# Mutating a nanobody against a Pseudomonas DUF1311 protein

The target is a DUF1311 domain-containing protein from the Pseudomonas aeruginosa group.

Target sequence: MRRLFGLLFLCATANAAEPTFIQKLDGLAAQCAVDGSRKYTEAELALRDHGESSKQYKAALGDAYTAASSCVQVSLPKGRDALRSEALKSPNLKERLADAYAAWVGYMDWLKTPHSWADDGAQKSAYETARNRLQAEIDIQ

Starting nanobody: QVQLVESGGGLVQAGGSLRLSCAASGFTLSSGPRYWYRQAPGKEREWVAAIIPGTGYTEYADSVKGRFTISRDNAKNTVYLQMNSLKPEDTAVYYCYVFYDTGYWGQGTQVTVSA

Computed backbone of the complex, before any changes:
Amino acid sequence: MRRLFGLLFLCATANAAEPTFIQKLDGLAAQCAVDGSRKYTEAELALRDHGESSKQYKAALGDAYTAASSCVQVSLPKGRDALRSEALKSPNLKERLADAYAAWVGYMDWLKTPHSWADDGAQKSAYETARNRLQAEIDIQ
Amino acid sequence: QVQLVESGGGLVQAGGSLRLSCAASGFTLSSGPRYWYRQAPGKEREWVAAIIPGTGYTEYADSVKGRFTISRDNAKNTVYLQMNSLKPEDTAVYYCYVFYDTGYWGQGTQVTVSA
Repeated sequence: MRRLFGLLFLCATANAAEPTFIQKLDGLAAQCAVDGSRKYTEAELALRDHGESSKQYKAALGDAYTAASSCVQVSLPKGRDALRSEALKSPNLKERLADAYAAWVGYMDWLKTPHSWADDGAQKSAYETARNRLQAEIDIQ
Repeated sequence: QVQLVESGGGLVQAGGSLRLSCAASGFTLSSGPRYWYRQAPGKEREWVAAIIPGTGYTEYADSVKGRFTISRDNAKNTVYLQMNSLKPEDTAVYYCYVFYDTGYWGQGTQVTVSA
């Protein structure tokens, strides 16, 4: 006799609470960080296997830069739309929302090209600070 | 010095489960993305899963979605790959990877899934 396990798996996806503004911005940045870094890893493997002058390395490196810049270009309008929607919902948070968004744009601009992660960059730190300050402000409402 | 050490590989029958671990030292887990890759005999290495430890954001290759779960324990500076419903085509050496100041690979751990 079949049990409700199949229905429970399907129902878990029905609990689709709308992502918060912070979750939307974090998710967009995270996707671009992962996409860019993964493609750059492929370029580094091509460098190791075929050498610096190879067509394989040059193509893989170009792909990494394209993946990073394309992800950011697609994501920037989504972040702007999220800001507009959230500012209408929570006008008392408008200044903190704008601060987090401005810092997020700076971080996305940093993500536009592949980077090592040993140097987190001022832009990543500025976004994390502004995002955490916004979250604290939300939490005291 | 940055080091990544995988463990948890082995031989398992189809439909079985394994949990891989990647213990890291020499950098903080909250740096950029951490990855699992795999390489089957005679094939190119392929990406399997990614996590950003600071946010918990995860992504999966289509071939493993719903079967594999990447996770982390920030206190142990460790990333995990829970592999369920294993198939013979999952047979590979599994590597963890991070791009910190340069790319770092672990030594790899063999996963063999018998029919």

The site is mostly helical, running from target D26 to H50, and also includes the S116 to A118 loop and K124. Numbering is sequential along each chain, without an antibody scheme, and all mutations are in the binder. Every structure and every shift in binding described here is a computed prediction, untested by experiment.

## G32L, Y97F and D101E

What happens with a leucine in CDR1, plus phenylalanine and glutamate in CDR3?

The modelled interface deteriorates. L32 adds contact with target W117, but F97 lacks the hydroxyl that bonded to target T41, and E101 only grazes the target loop. Binder F99 and Y100 lose some of their hold on that loop, which may outweigh the gain.

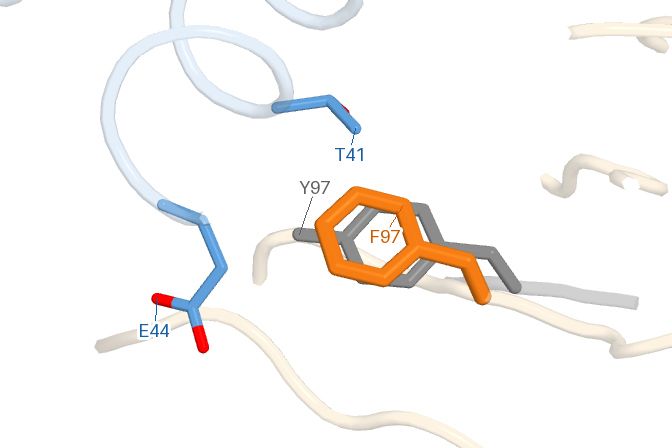
Y97F beside target T41 and E44, with the old side chain gray, the new one orange and target residues blue. Each close-up shows one of several predicted models, with close polar atoms joined by dashes; the discussion ignores those that don't recur across predictions.

## P33I, T55V and D101G

How do isoleucine in CDR1, valine in CDR2 and glycine in CDR3 fare?

The modelled interface holds level, so the starting design stays. I33 keeps proline's contacts with target A33 and V34 but loses W117, while V55 and G101 offer little contact. Binder Y35 gains a hydrogen bond to target S37, perhaps offsetting those that binder Y100 loses to the loop.

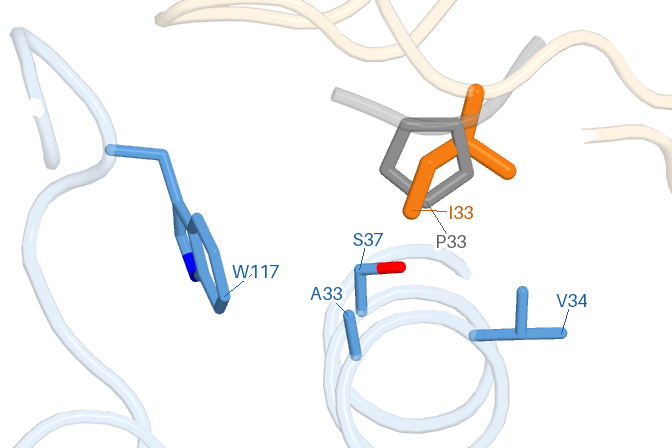
P33I with target A33, V34, S37 and W117.

## G32R and P53V

What comes of arginine in CDR1 together with valine in CDR2?

This step makes the modelled interface deteriorate. R32 lies against target W117 and bonds to its backbone, while position 53 stays clear of the target. Binder Y35 swaps its hydrogen bond to the target R38 backbone for one to S37, and binder A50 leaves target V34. Reaching the loop may come at the helix's expense.

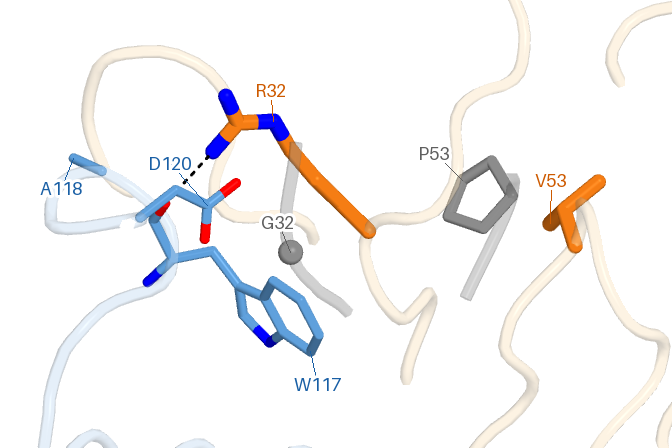
G32R and P53V with target W117, A118 and D120.

## I52F and Y57T

What if CDR2 gains an aromatic ring at 52 and loses one at 57?

The modelled interface deteriorates sharply, and the binder cannot be reliably placed. Before, I52 and Y57 both covered target A30 and V34, with Y57 also reaching Q31. Phenylalanine may crowd this patch, or threonine may be too short to cover it.

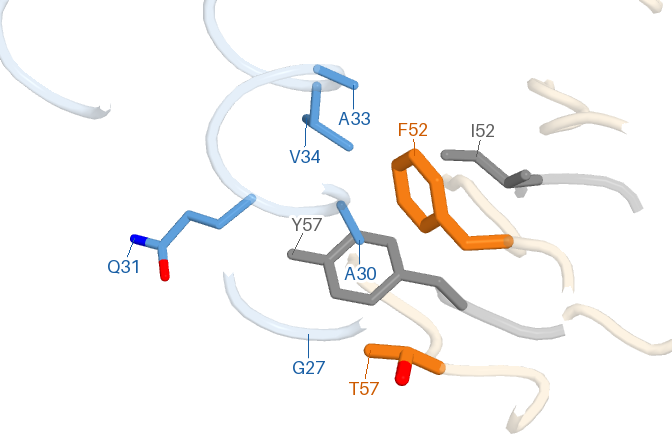
I52F and Y57T with target A30, Q31 and V34.

## Y57L and E59V

How does CDR2 respond to two aliphatic side chains?

There is a large deterioration in the modelled interface, with no dependable binding geometry. Valine removes a negative charge near target D35, which should ease repulsion. Suspicion therefore falls on leucine, which lacks tyrosine's broad face for the helix, though the mutations are not separated.

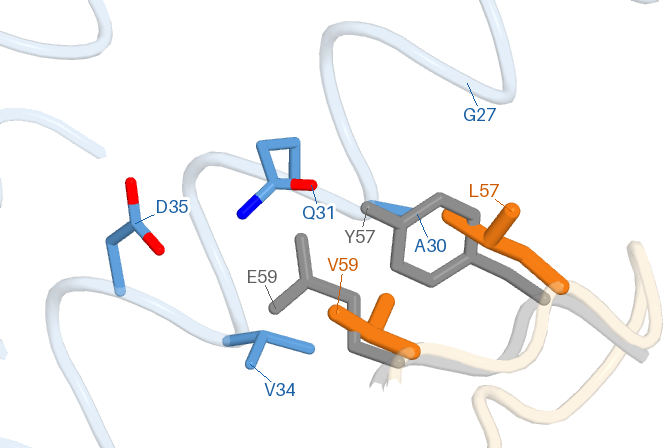
Y57L and E59V with target A30, Q31, V34 and D35.

## R34M and D101G

What follows from removing a charge in each of CDR1 and CDR3?

The modelled interface improves, and both mutations enter the running best. Position 34 makes no lasting target contact either way. G101 forms a backbone hydrogen bond to target S116, which aspartate only brushed, and binder F99 takes over from Y100 in pairing with the target W117 backbone. Glycine's flexibility may permit this, but its earlier appearance brought no gain, so M34 may matter too.

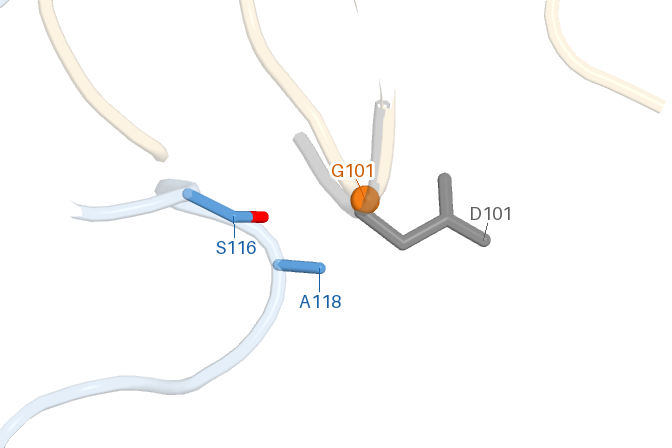
D101G with target S116 and A118.

## Y57H and T58A

What do histidine and alanine do side by side in CDR2?

The modelled interface deteriorates severely, leaving the binder's position uncertain. T58 had no regular contact to lose, whereas Y57 covered target A30, Q31 and V34. The smaller, more polar histidine ring is plausibly a poor substitute.

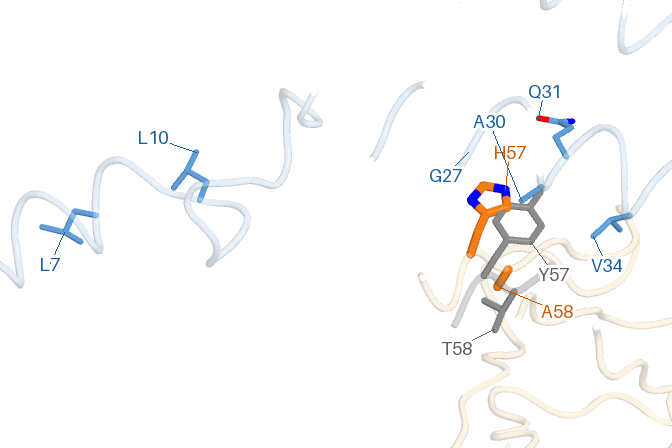
Y57H and T58A with target A30, Q31 and V34.

## S31T and G56K

What is the effect of threonine in CDR1 and lysine in CDR2?

A steep deterioration of the modelled interface follows, and no trustworthy complex emerges. The old contacts do not explain it: S31 only skimmed target W117, and G56 stayed clear. Possibly glycine allows a turn that positions binder Y57.

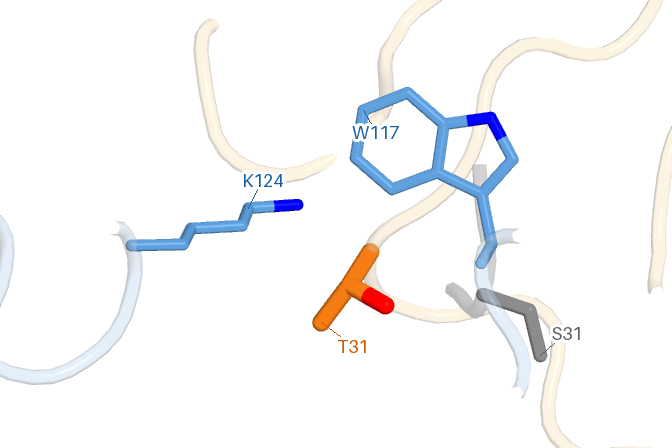
S31T with target W117 and K124.

## S31T, P33I and F99R

Where do two CDR1 mutations and a CDR3 arginine lead?

The modelled interface is essentially unchanged, and the running best stands. R99 keeps contact with target Y40 and forms a salt bridge with target E44, but gives up phenylalanine's hold on the loop. I33 loses target W117, and T31 grazes target D120. Threonine's tolerance here points to G56K as the previous step's problem.

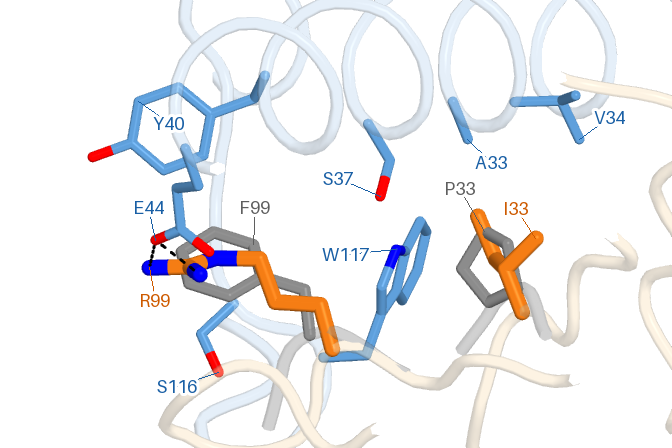
F99R and P33I with target A33, V34, Y40, E44 and W117.

## G56Y, Y57E and F99D

What about moving the CDR2 tyrosine back one place and adding two acids?

The modelled interface deteriorates drastically, with no reliable placement. The step removes binder G56 along with two rings, Y57 on the helix and F99 against target Y40 and the loop. Aspartate might also repel target E44. Any of these could be responsible.

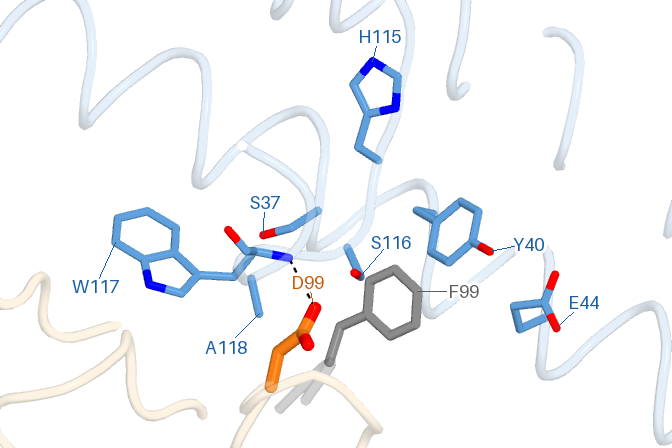
F99D with target Y40, E44, S116 and W117.

## P33I and Y97N

How does isoleucine in CDR1 combine with asparagine in CDR3?

Here the modelled interface improves, and both are carried forward. I33 retains target A33, V34 and W117. N97 only brushes target T41, giving up tyrosine's hydrogen bonds to target T41 and E44. Meanwhile binder Y37 moves from T41 to bond with target E42, and binder F99 reaches target S37. The smaller residue may let its neighbours resettle, though neither mutation is tested alone.

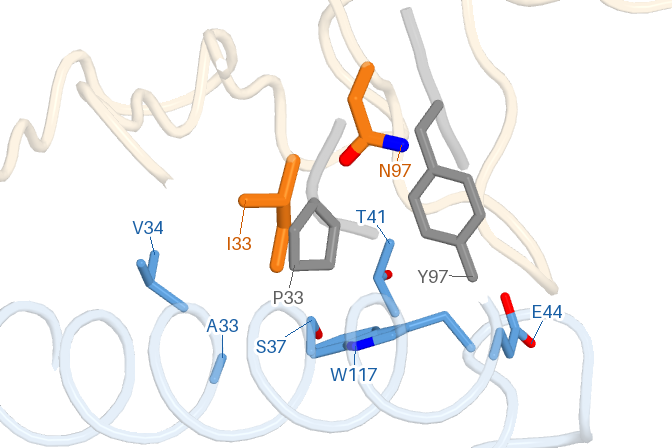
P33I and Y97N with target A33, V34, T41, E44 and W117.

## N97D and G101L

What happens when CDR3 takes an aspartate and a leucine?

The modelled interface deteriorates greatly, and the binder finds no convincing position. D97 would put a negative charge near target E44. Leucine adds bulk where the G101 backbone bonded to target S116 and may obstruct that approach.

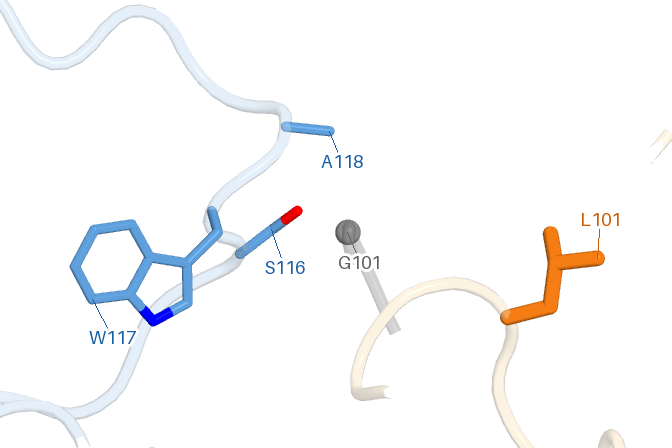
G101L, laid onto the earlier design's pose, with target S116, W117 and A118.

## Y35T and T102N

How do threonine in CDR1 and asparagine in CDR3 affect the fit?

The modelled interface comes out about the same, and neither is kept. T35 abandons tyrosine's contacts with target V34, S37 and R38, and N102 loses threonine's hydrogen bond to target E44. The binder shifts, bringing its F99 against target P114 and pairing its G101 backbone with target H115, which may compensate.

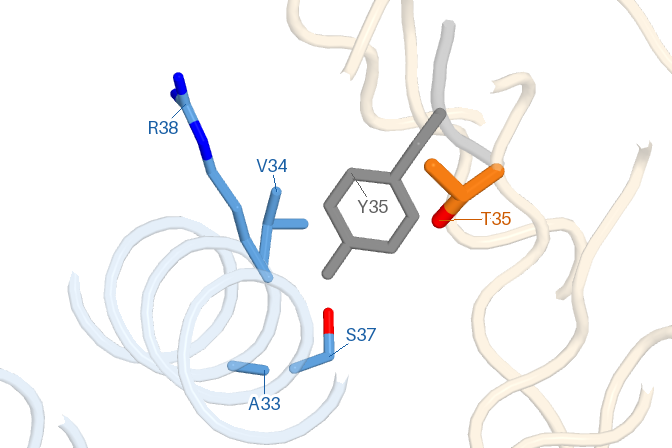
Y35T with target V34, S37 and R38.

## Y35R and F99L

What results from replacing aromatic rings in CDR1 and CDR3 with arginine and leucine?

The modelled interface suffers a major deterioration, with no credible docking. Y35 had bonded to the target V34 and R38 backbone, and F99 lay against target S37, Y40 and W117. Since threonine is tolerated at 35, arginine's charge beside target R38 is one suspect, as is losing both rings together.

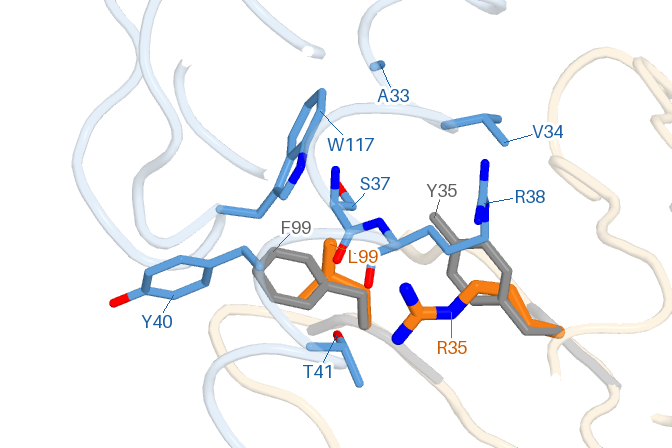
Y35R and F99L, laid onto the earlier design's pose, with target V34, R38, Y40 and W117.

## I52S, N97W and F99S

What if serines enter CDR2 and CDR3, with tryptophan at 97?

The modelled interface deteriorates by a wide margin. S52 hardly reaches target A30 and V34, which isoleucine covered. W97 rests on target T41, and S99 bonds to target S37 but loses Y40. The binder's hydrogen bonds to target E42 and E44 also disappear. An uncovered hydrophobic patch and renewed bulk at 97 may both contribute.

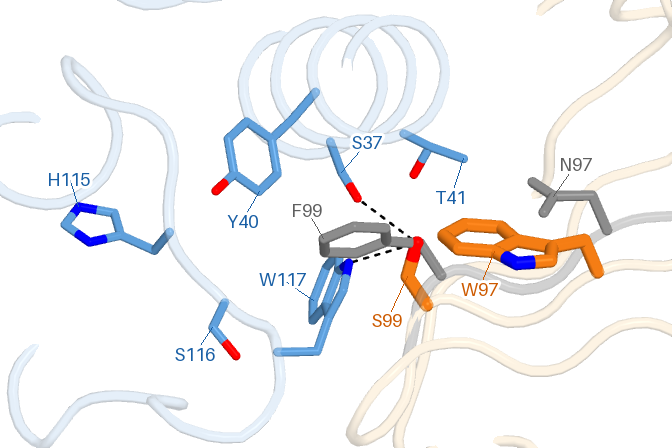
F99S and N97W with target S37, Y40, T41 and W117.

## I52H, F99I and G103S

How does histidine in CDR2 work with isoleucine and serine in CDR3?

The modelled interface improves, and all three join the running best. H52 keeps target A30 and V34 covered, and binder T55 now meets target D26 and A30. I99 retains only target S37, while S103 loses glycine's backbone bond to target E44. Binder Y37 and T102 also lose their bonds to target E42 and E44. A closer CDR2 fit may explain the gain, but no mutation can be credited individually.

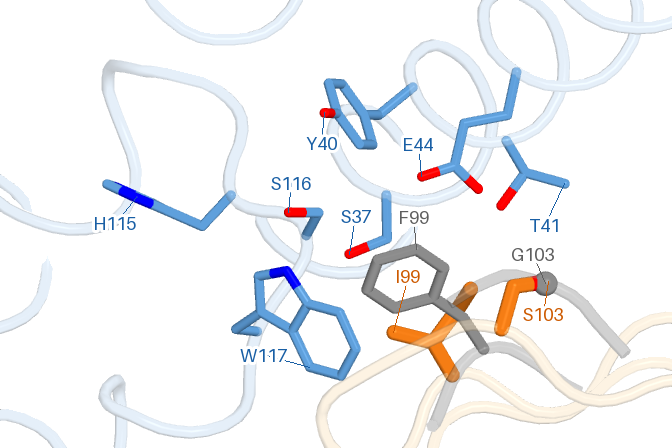
F99I and G103S with target S37, Y40, T41 and E44.

## Y35P and E59D

What do proline in CDR1 and a shorter acid in CDR2 bring?

They bring a deterioration of the modelled interface. P35 loses tyrosine's bonds to the target V34 and R38 backbone, and D59 remains near the negative target D35. Binder H52 leaves target V34, and binder G101 unpairs from target W117. Threonine also lost the tyrosine contacts without a net cost, so proline may additionally distort its strand.

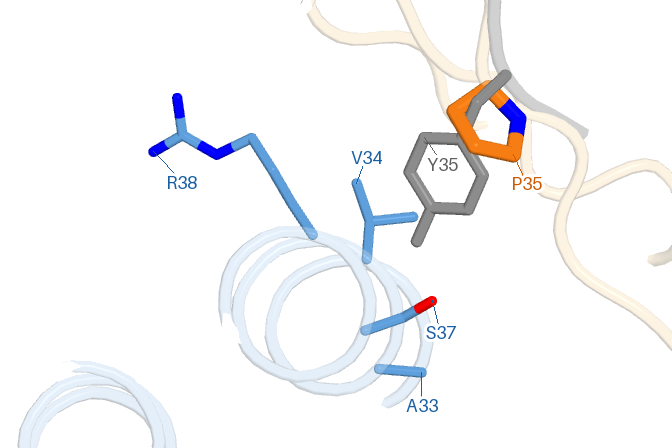
Y35P with target V34, S37 and R38.

## S31T, G54S and T55V

What comes of three small substitutions across CDR1 and CDR2?

The modelled interface neither gains nor loses appreciably, so none is kept. T31 and S54 sit away from the target, and binder Y37 regains contact with target E42. V55 meets target D26 and A30 just as threonine did, suggesting that shape matters more there than the hydroxyl.

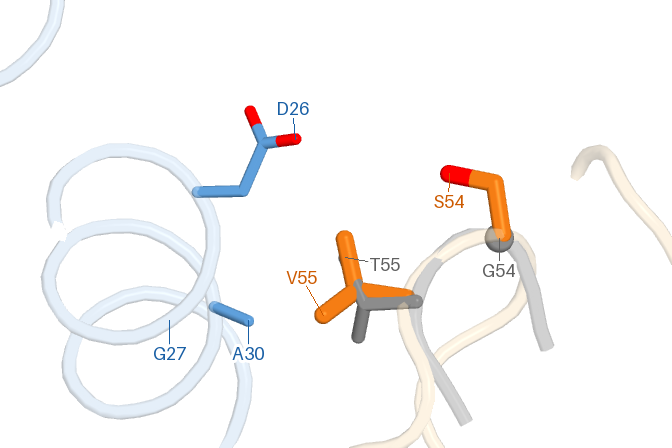
T55V and G54S with target D26, G27 and A30.

## The resulting design

The overall best carries P33I, R34M, I52H, Y97N, F99I, D101G and G103S. Its modelled interface is greatly improved over the start and is predicted with confidence.

Final sequence: QVQLVESGGGLVQAGGSLRLSCAASGFTLSSGIMYWYRQAPGKEREWVAAIHPGTGYTEYADSVKGRFTISRDNAKNTVYLQMNSLKPEDTAVYYCNVIYGTSYWGQGTQVTVSA

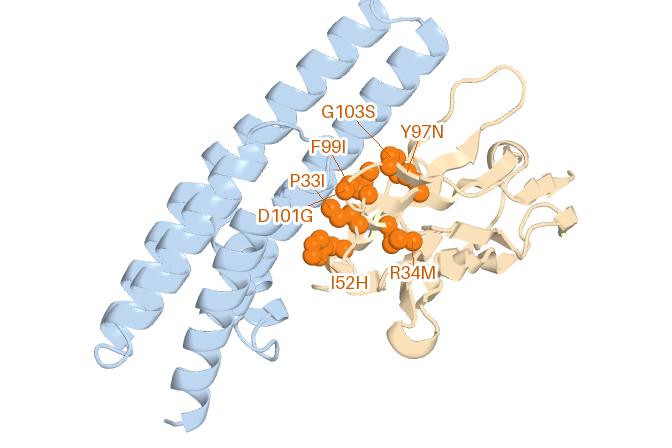
The whole final complex, with the target pale blue, the binder pale orange and side chains that differ from the start as orange spheres.

## What this target wants from a binder

The predictions favor covering the helical patch around target A30 and V34 with binder I33, H52, T55 and Y57. Position 52 suits histidine or isoleucine, and 55 accepts threonine or valine. Tyrosine at 57 and glycine at 56 look safest, since every replacement accompanies a large predicted loss, though always alongside other mutations.

Further along the site, binder Y35 bonds to the helix backbone, and framework W47, W105 and R45 rest on target R38, T41 and L45. Binder E44 bonds to target H50. In CDR3, the predictions favor a small, neutral polar residue at 97, a hydrophobic one at 99 against target S37, and glycine at 101, whose backbone pairs with the target loop.

Choices that appear in poorer modelled interfaces are bulk at 32, serine or phenylalanine at 52, arginine or proline at 35, and acids at 97 or 99 near target E44. Binder E59, E44 and R45 still face similar charges at target D35, D49 and R48, respectively, and whether relieving them would help remains open.